The starting design is a 64-residue minibinder that rests its second and third helices, and the loop between them, against a GntR family transcriptional regulator from Aminomonas paucivorans. Nothing has been assayed: all structures and effects on binding are computed predictions.

Target sequence: MRETEGAAERAYEGLLRLILTEELEPGDNLPALTLAARLGTSRTPVREALRRLAGEGIAELIPGGGARLVDPTPRGIRETFAIRECLEVLAVREAAAYRDPVALARLDQCLGEPEEVPLDPLEAFRRSLAFHLLLSKASGNRELPRVLGGVLAQAQVFLLFYPPPPGETGASREEHRRILEAIRRGDPEGAEARMRDHLRLGMEELGAP

Starting binder sequence: MEIEDEASPEEFDRIVDEAVEEAAGMTKREIIFVVFRHYWYYLSDEQYFQVRRKVLEELERRAQ

Backbone model:
Amino acid sequence: MRETEGAAERAYEGLLRLILTEELEPGDNLPALTLAARLGTSRTPVREALRRLAGEGIAELIPGGGARLVDPTPRGIRETFAIRECLEVLAVREAAAYRDPVALARLDQCLGEPEEVPLDPLEAFRRSLAFHLLLSKASGNRELPRVLGGVLAQAQVFLLFYPPPPGETGASREEHRRILEAIRRGDPEGAEARMRDHLRLGMEELGAP
Amino acid sequence: MEIEDEASPEEFDRIVDEAVEEAAGMTKREIIFVVFRHYWYYLSDEQYFQVRRKVLEELERRAQ
Repeated sequence: MRETEGAAERAYEGLLRLILTEELEPGDNLPALTLAARLGTSRTPVREALRRLAGEGIAELIPGGGARLVDPTPRGIRETFAIRECLEVLAVREAAAYRDPVALARLDQCLGEPEEVPLDPLEAFRRSLAFHLLLSKASGNRELPRVLGGVLAQAQVFLLFYPPPPGETGASREEHRRILEAIRRGDPEGAEARMRDHLRLGMEELGAP
Repeated sequence: MEIEDEASPEEFDRIVDEAVEEAAGMTKREIIFVVFRHYWYYLSDEQYFQVRRKVLEELERRAQ
């Protein structure tokens, strides 16, 4: 592995952590030099990390080698969660009908032990995203992961900038566990109801009534 | 029922006043977080940015 690839991965993870801990301002213009100083690295790995963030919809590249961070908007939240609800309900209903043992094992591994609490906000964020992507794969619908992946990436941008308070990550994992249990039982209607509850609670954590 | 996607003028003014009171003494980043987390649902995109600007300006004025 080349040294610059490792530095770019560390810069990318560092940027995500700064966003998750509210140390970077949504909508801000951040020159690569400023970010390099903040992360204790050089501009090259930062520029690589910014390109990756831009490909993920978390930032927009600007002239001069920096980026403008996404500034989540009310319209974006409403539109993204509406689409997400339709697609994720389809995913969990089909997963409950399909019940592929390999997919169920991967979902269970993604959740981890009930007592386990990630100390690292980035790891908690990654596990949550991975769970939803794995649900789309568990559906047996080969097109769904491709379509849902883009919608989830957008939804996760909002939660990246406005994460739930630290004490709420356990509640989210319990919601995911209830979805998985409904899938294991072969209960499409129960899986749908649990997914709708989960998405409604996510909106409430973002400030919806 | 269709969800209203913007506040009335009276509701807008109330939101600005409430957010200023709530976020007094906070850092700029904390103020942005409060305005988003607590009020985005009631605001159009334009109003959200207007509220955020007004709250930041008022609290910066008070901090002088």

On the binder's second helix, K28, R29, I32 and F33 lie along target E22, E25 and P26, while F36 meets target I77 and Y162. In the loop, W40 sits among target P74, I77, R78, M203 and L206 to A208. On the third helix, D45, Y48, F49 and R52 follow the target from D71 to R75. Each round alters the best design so far, called the parent.

## Round 1: T27S+F33I

With T27S+F33I, predicted binding comes out stronger than for the parent. I33 retains the phenylalanine's contacts with target E22 and Y162, and position 27 has no steady partner before or after. The contacts leave the gain unexplained. Both changes carry forward.

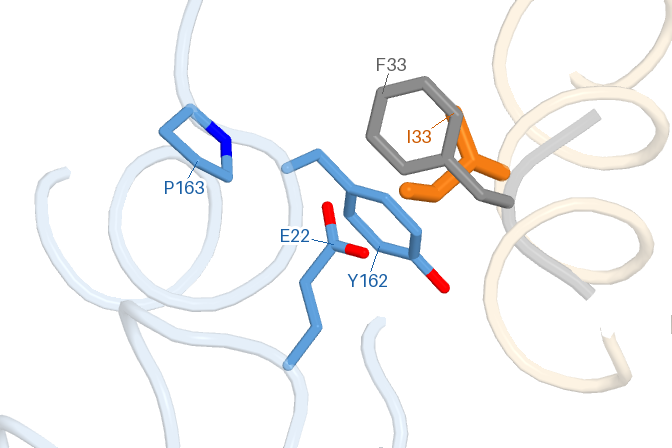
F33I beside target E22, Y162 and P163, with the old side chain gray, the new one orange and target residues blue. These views use one predicted model apiece and draw its polar contacts as dashes; the discussion ignores those that don't recur across predictions.

## Round 2: I32G+F36Y

For I32G+F36Y, modelled binding deteriorates sharply, and the parent stays. Previously I32 touched target E25 and Y162, and F36 touched target I77, Y162 and L206; the variant cannot be placed reliably. Glycine may cost both packing and helix stability, though the tyrosine hydroxyl could also fit poorly.

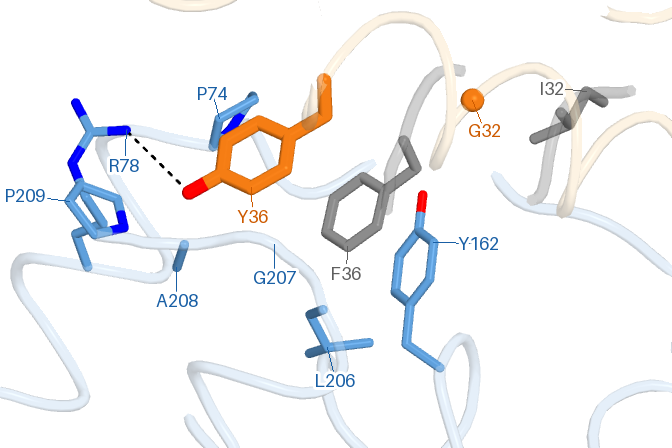
I32G+F36Y near target P74, R78, Y162 and L206.

## Round 3: F36G+Y48F

If F36G+Y48F goes ahead, the parent is expected to be much the better binder, so it is kept. No trustworthy pose emerges. The changes delete the ring lying against target I77, Y162 and L206, and the hydroxyl bonded to target Y162. The ring seems the larger loss.

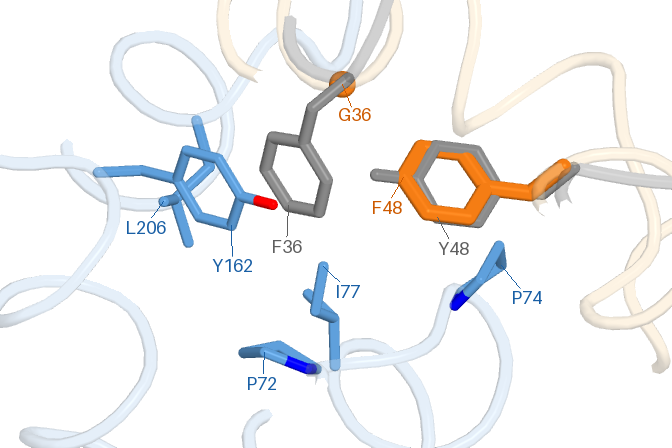
F36G+Y48F laid onto the parent's pose, near target P74, I77, Y162 and L206.

## Round 4: D5S+S44P+D45N

Here D5S+S44P+D45N is examined. Predicted binding is diminished, and the changes are dropped. Positions 5 and 44 lose only glancing contacts, and N45 preserves the hydrogen bond to target T73. Removing a negative charge near target R75 may matter, as may proline's constraint on the loop.

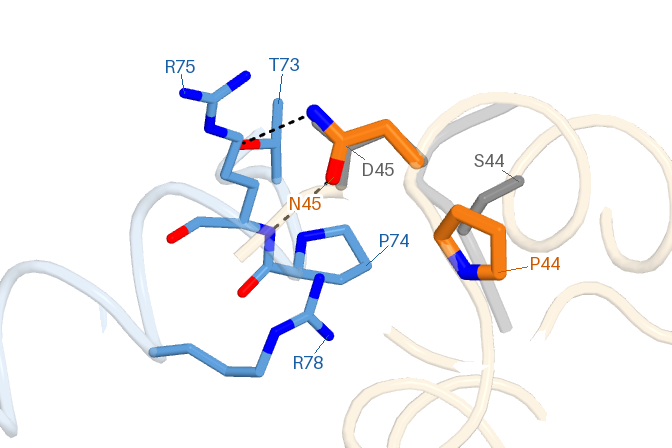
S44P+D45N beside target T73, P74, R75 and R78.

## Round 5: I33A+L43Q

With I33A+L43Q, computed binding is stronger, making this the new parent. A33 gives up target E22 and Y162, and Q43 only grazes target R75 and R78. However, the binder shifts: I3 now lies against target R78, while R29 meets target F161 and hydrogen-bonds to the backbone of target I19. The benefit may come from this repositioning, despite some contacts lost elsewhere.

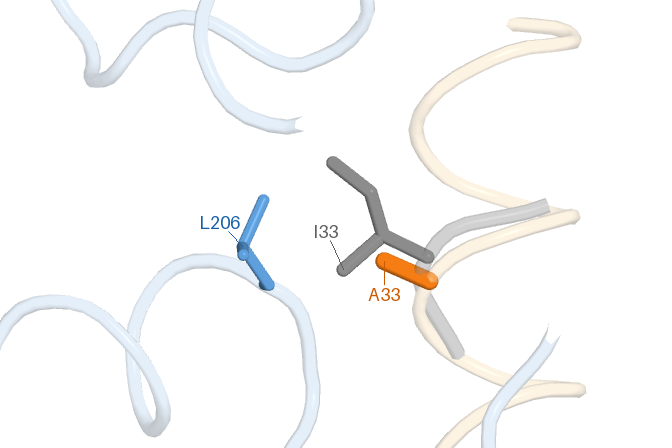
I33A near target L206, with the old binder laid onto the new pose.

## Round 6: R37Y+W40V

Under R37Y+W40V, predicted binding declines, and the parent stands. Y37 gains packing on target G207 to P209. V40 keeps the backbone hydrogen bond to target R78 but loses all the tryptophan's packing, including that on target P74, I77 and M203. Valine is probably too small to span this surface.

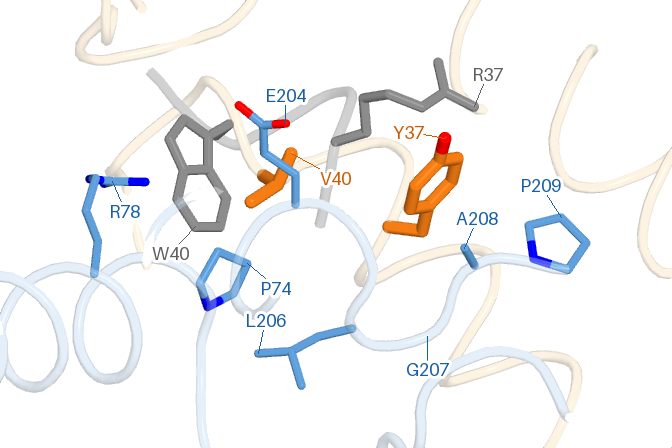
R37Y+W40V near target P74, R78 and L206 to P209.

## Round 7: R29I+Y48T

If R29I+Y48T is made, the parent remains the better predicted binder and is retained. Isoleucine cannot reproduce R29's hydrogen bonds to the target backbone at I19, L24 and F161, a plausible cause. T48 still touches target T73 and P74, although it offers less surface than a ring.

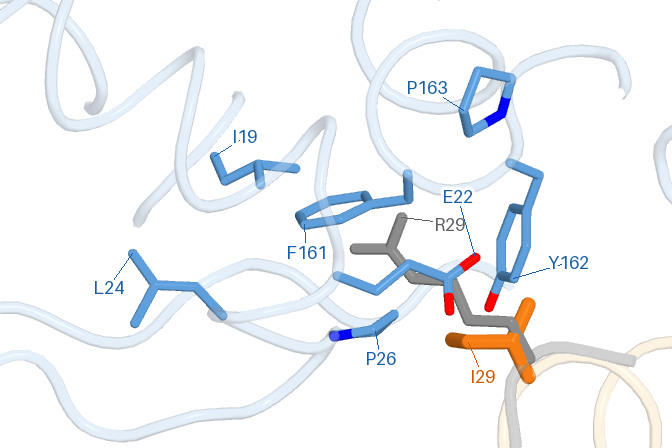
R29I among target I19, E22, L24, F161 and Y162.

## Round 8: R29Q+Y48F

This round examines R29Q+Y48F. Modelled binding is essentially unaffected, and the parent stays. Q29 keeps the hydrogen bond to the backbone of target F161, and F48 still covers target T73 and P74. Comparison with round 7 suggests that a long hydrogen-bond donor at 29, a ring at 48, or both are useful.

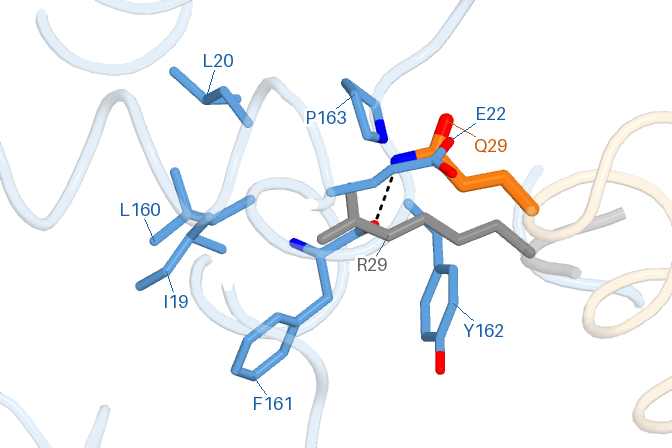
R29Q among target I19, E22, F161 and Y162.

## Round 9: D45Y+F49H

With D45Y+F49H, predicted binding comes out far weaker, and neither change is kept. Y45 touches target T73 but no longer hydrogen-bonds to it. H49 trades packing on target D71 and T73 for a hydrogen bond to D71, apparently poor compensation for losing an acid and a nonpolar ring.

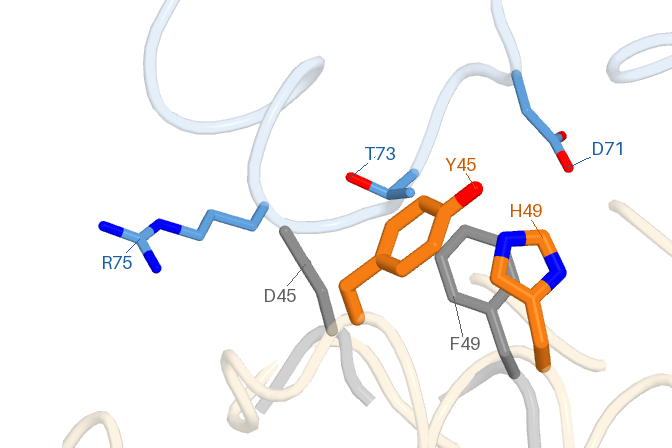
D45Y+F49H beside target D71, T73 and R75.

## Round 10: I3A+Y42F

For I3A+Y42F, computed binding persists about unchanged, and the parent is retained. A3 loses contact with target R78, which position 42 still only brushes, so that packing appears dispensable. The salt bridge to target E25 passes from binder K28 to R29.

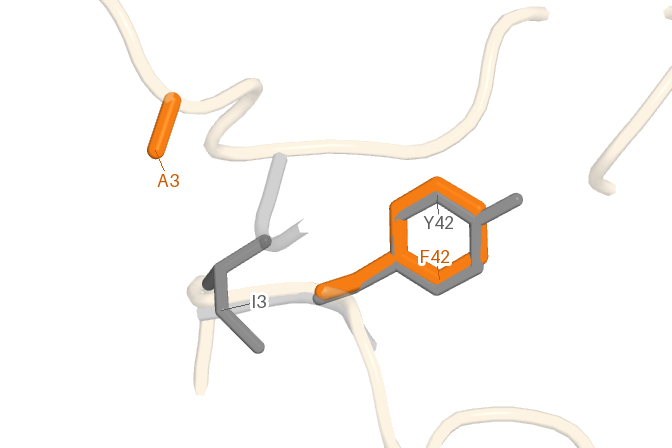
I3A+Y42F with the old binder laid onto the new pose and no target residue close enough to draw.

## Round 11: K28R+R29V+W40Q

Should K28R+R29V+W40Q go ahead, the parent is predicted to bind far better, so it stays. R28 preserves the salt bridge to target E25, but V29 loses the hydrogen bonds to the target backbone and Q40 makes no lasting contact. Two separate patches are disrupted, and either could account for the decline.

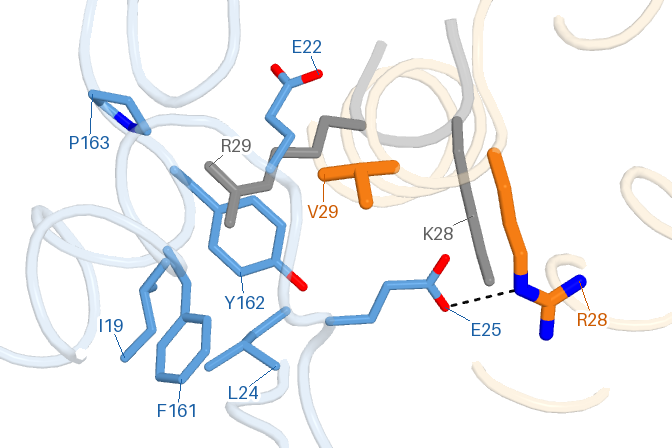
K28R+R29V near target I19, E22, E25 and F161.

## Round 12: D45H+R52T

Here the changes are D45H+R52T. Predicted binding is greatly diminished, and both are discarded. In the parent, D45 hydrogen-bonds to target T73 and R52 pairs with target D71. The variant has no dependable pose, suggesting that one or both charged residues help locate the third helix.

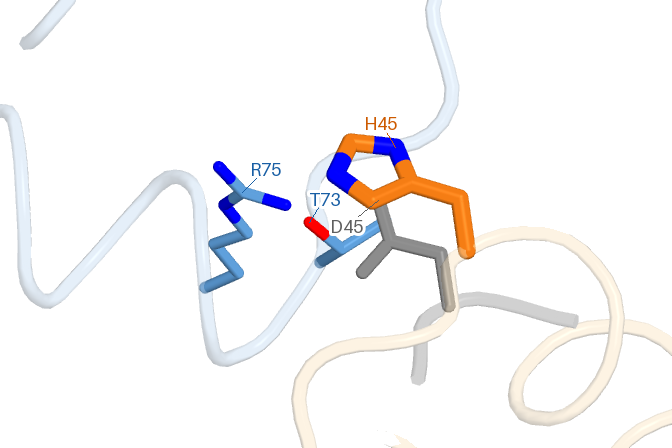
D45H beside target T73 and R75.

## Round 13: K28P+R29N

With K28P+R29N, modelled binding is much weaker, leaving the parent in place. The binder shifts and both positions disengage, losing the salt bridge to target E25 and the bonds to the target backbone. Proline may disturb the helix, and asparagine may be too short to reach where glutamine did.

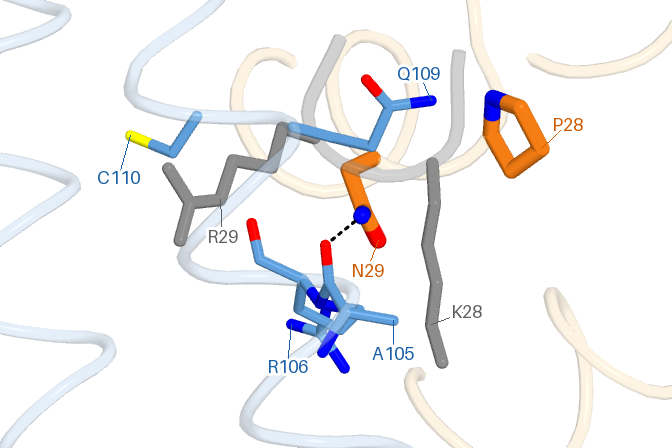
K28P+R29N with the old binder laid onto the new pose, near target A105, R106, Q109 and C110.

## Round 14: I3L+F36I+D45E

For I3L+F36I+D45E, predicted binding improves, and all three changes carry forward. L3 still meets target R78. I36 keeps target P74 and I77, exchanging P72, T73 and Y162 for G207. E45 retains the hydrogen bond to target T73 and reaches R75, where a longer acid plausibly fits well. Binder Q43 also gains a hydrogen bond to target R78, and binder R29 takes over K28's salt bridge. No single change can be credited.

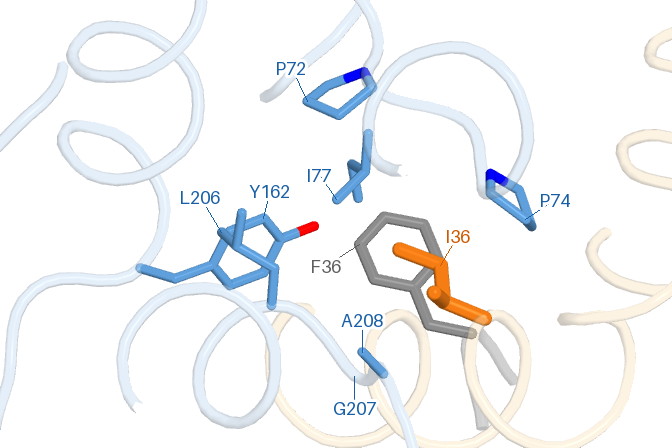
F36I among target P74, I77, Y162 and G207.

## Round 15: L3P+W40E+Y42H

If L3P+W40E+Y42H is introduced, the parent is expected to bind far better, and it is kept. P3 and E40 lose steady contact with the target, while H42 remains marginal. Since round 10 tolerates changes at 3 and 42, replacing the broad indole with a small charged group is the likeliest cause.

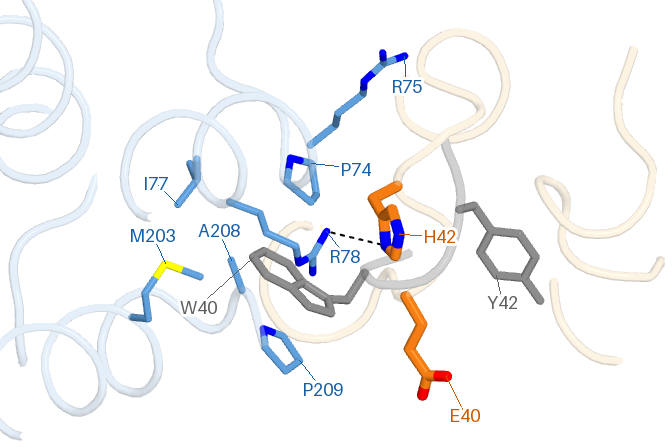
W40E+Y42H near target P74, I77, R78 and M203.

## Round 16: I32M+Y48I

Here I32M+Y48I is tested. Computed binding is severely diminished, and the parent stands. No reliable pose is found. In the parent, I32 only skims target Y162 whereas Y48 covers target T73 and P74, which points tentatively to the lost ring.

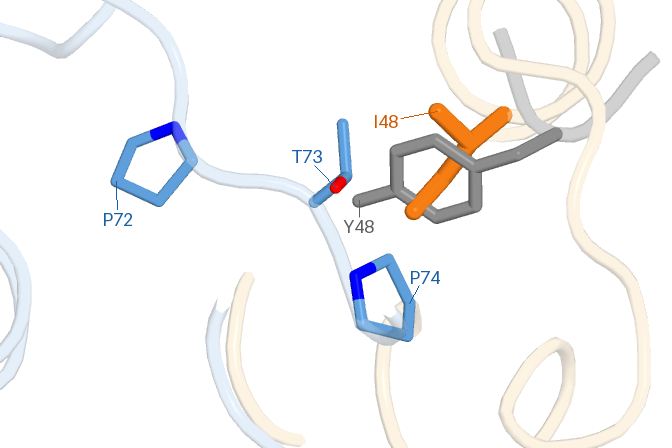
Y48I beside target P72, T73 and P74.

## What the predictions favor

The best design comes from round 14. It carries I3L+T27S+F33A+F36I+L43Q+D45E, has a confidently modelled interface, and is predicted to bind far better than the start.

Final binder sequence: MELEDEASPEEFDRIVDEAVEEAAGMSKREIIAVVIRHYWYYQSEEQYFQVRRKVLEELERRAQ

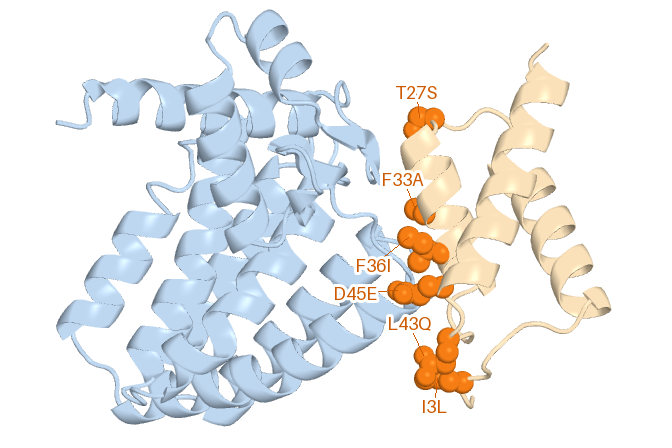
The final complex, with the target pale blue, the binder pale orange and side chains that differ from the start as orange spheres.

Because every round combines changes, the preferences of individual positions are inferred. At the centre, the predictions favor tryptophan at binder position 40, spread across target P74, I77, R78, M203, A208 and P209; every variant replacing it fares worse. Beside it, position 36 suits a substantial nonpolar side chain such as isoleucine or phenylalanine.

On one flank, binder position 29 favors a long hydrogen-bond donor, arginine or glutamine, that reaches the target backbone at F161. On the other, the favored third helix has an acid at 45 for target T73 and R75, aromatic rings at 48 and 49 over target D71, T73 and P74, and arginine at 52 opposite target D71.

Binder positions 3 and 42 appear more tolerant, and 33 can be small. The predictions argue against glycine or proline on the contacting face of the second helix, against removing the charge at 45, and against smaller replacements for the tryptophan at 40 or the ring at 48.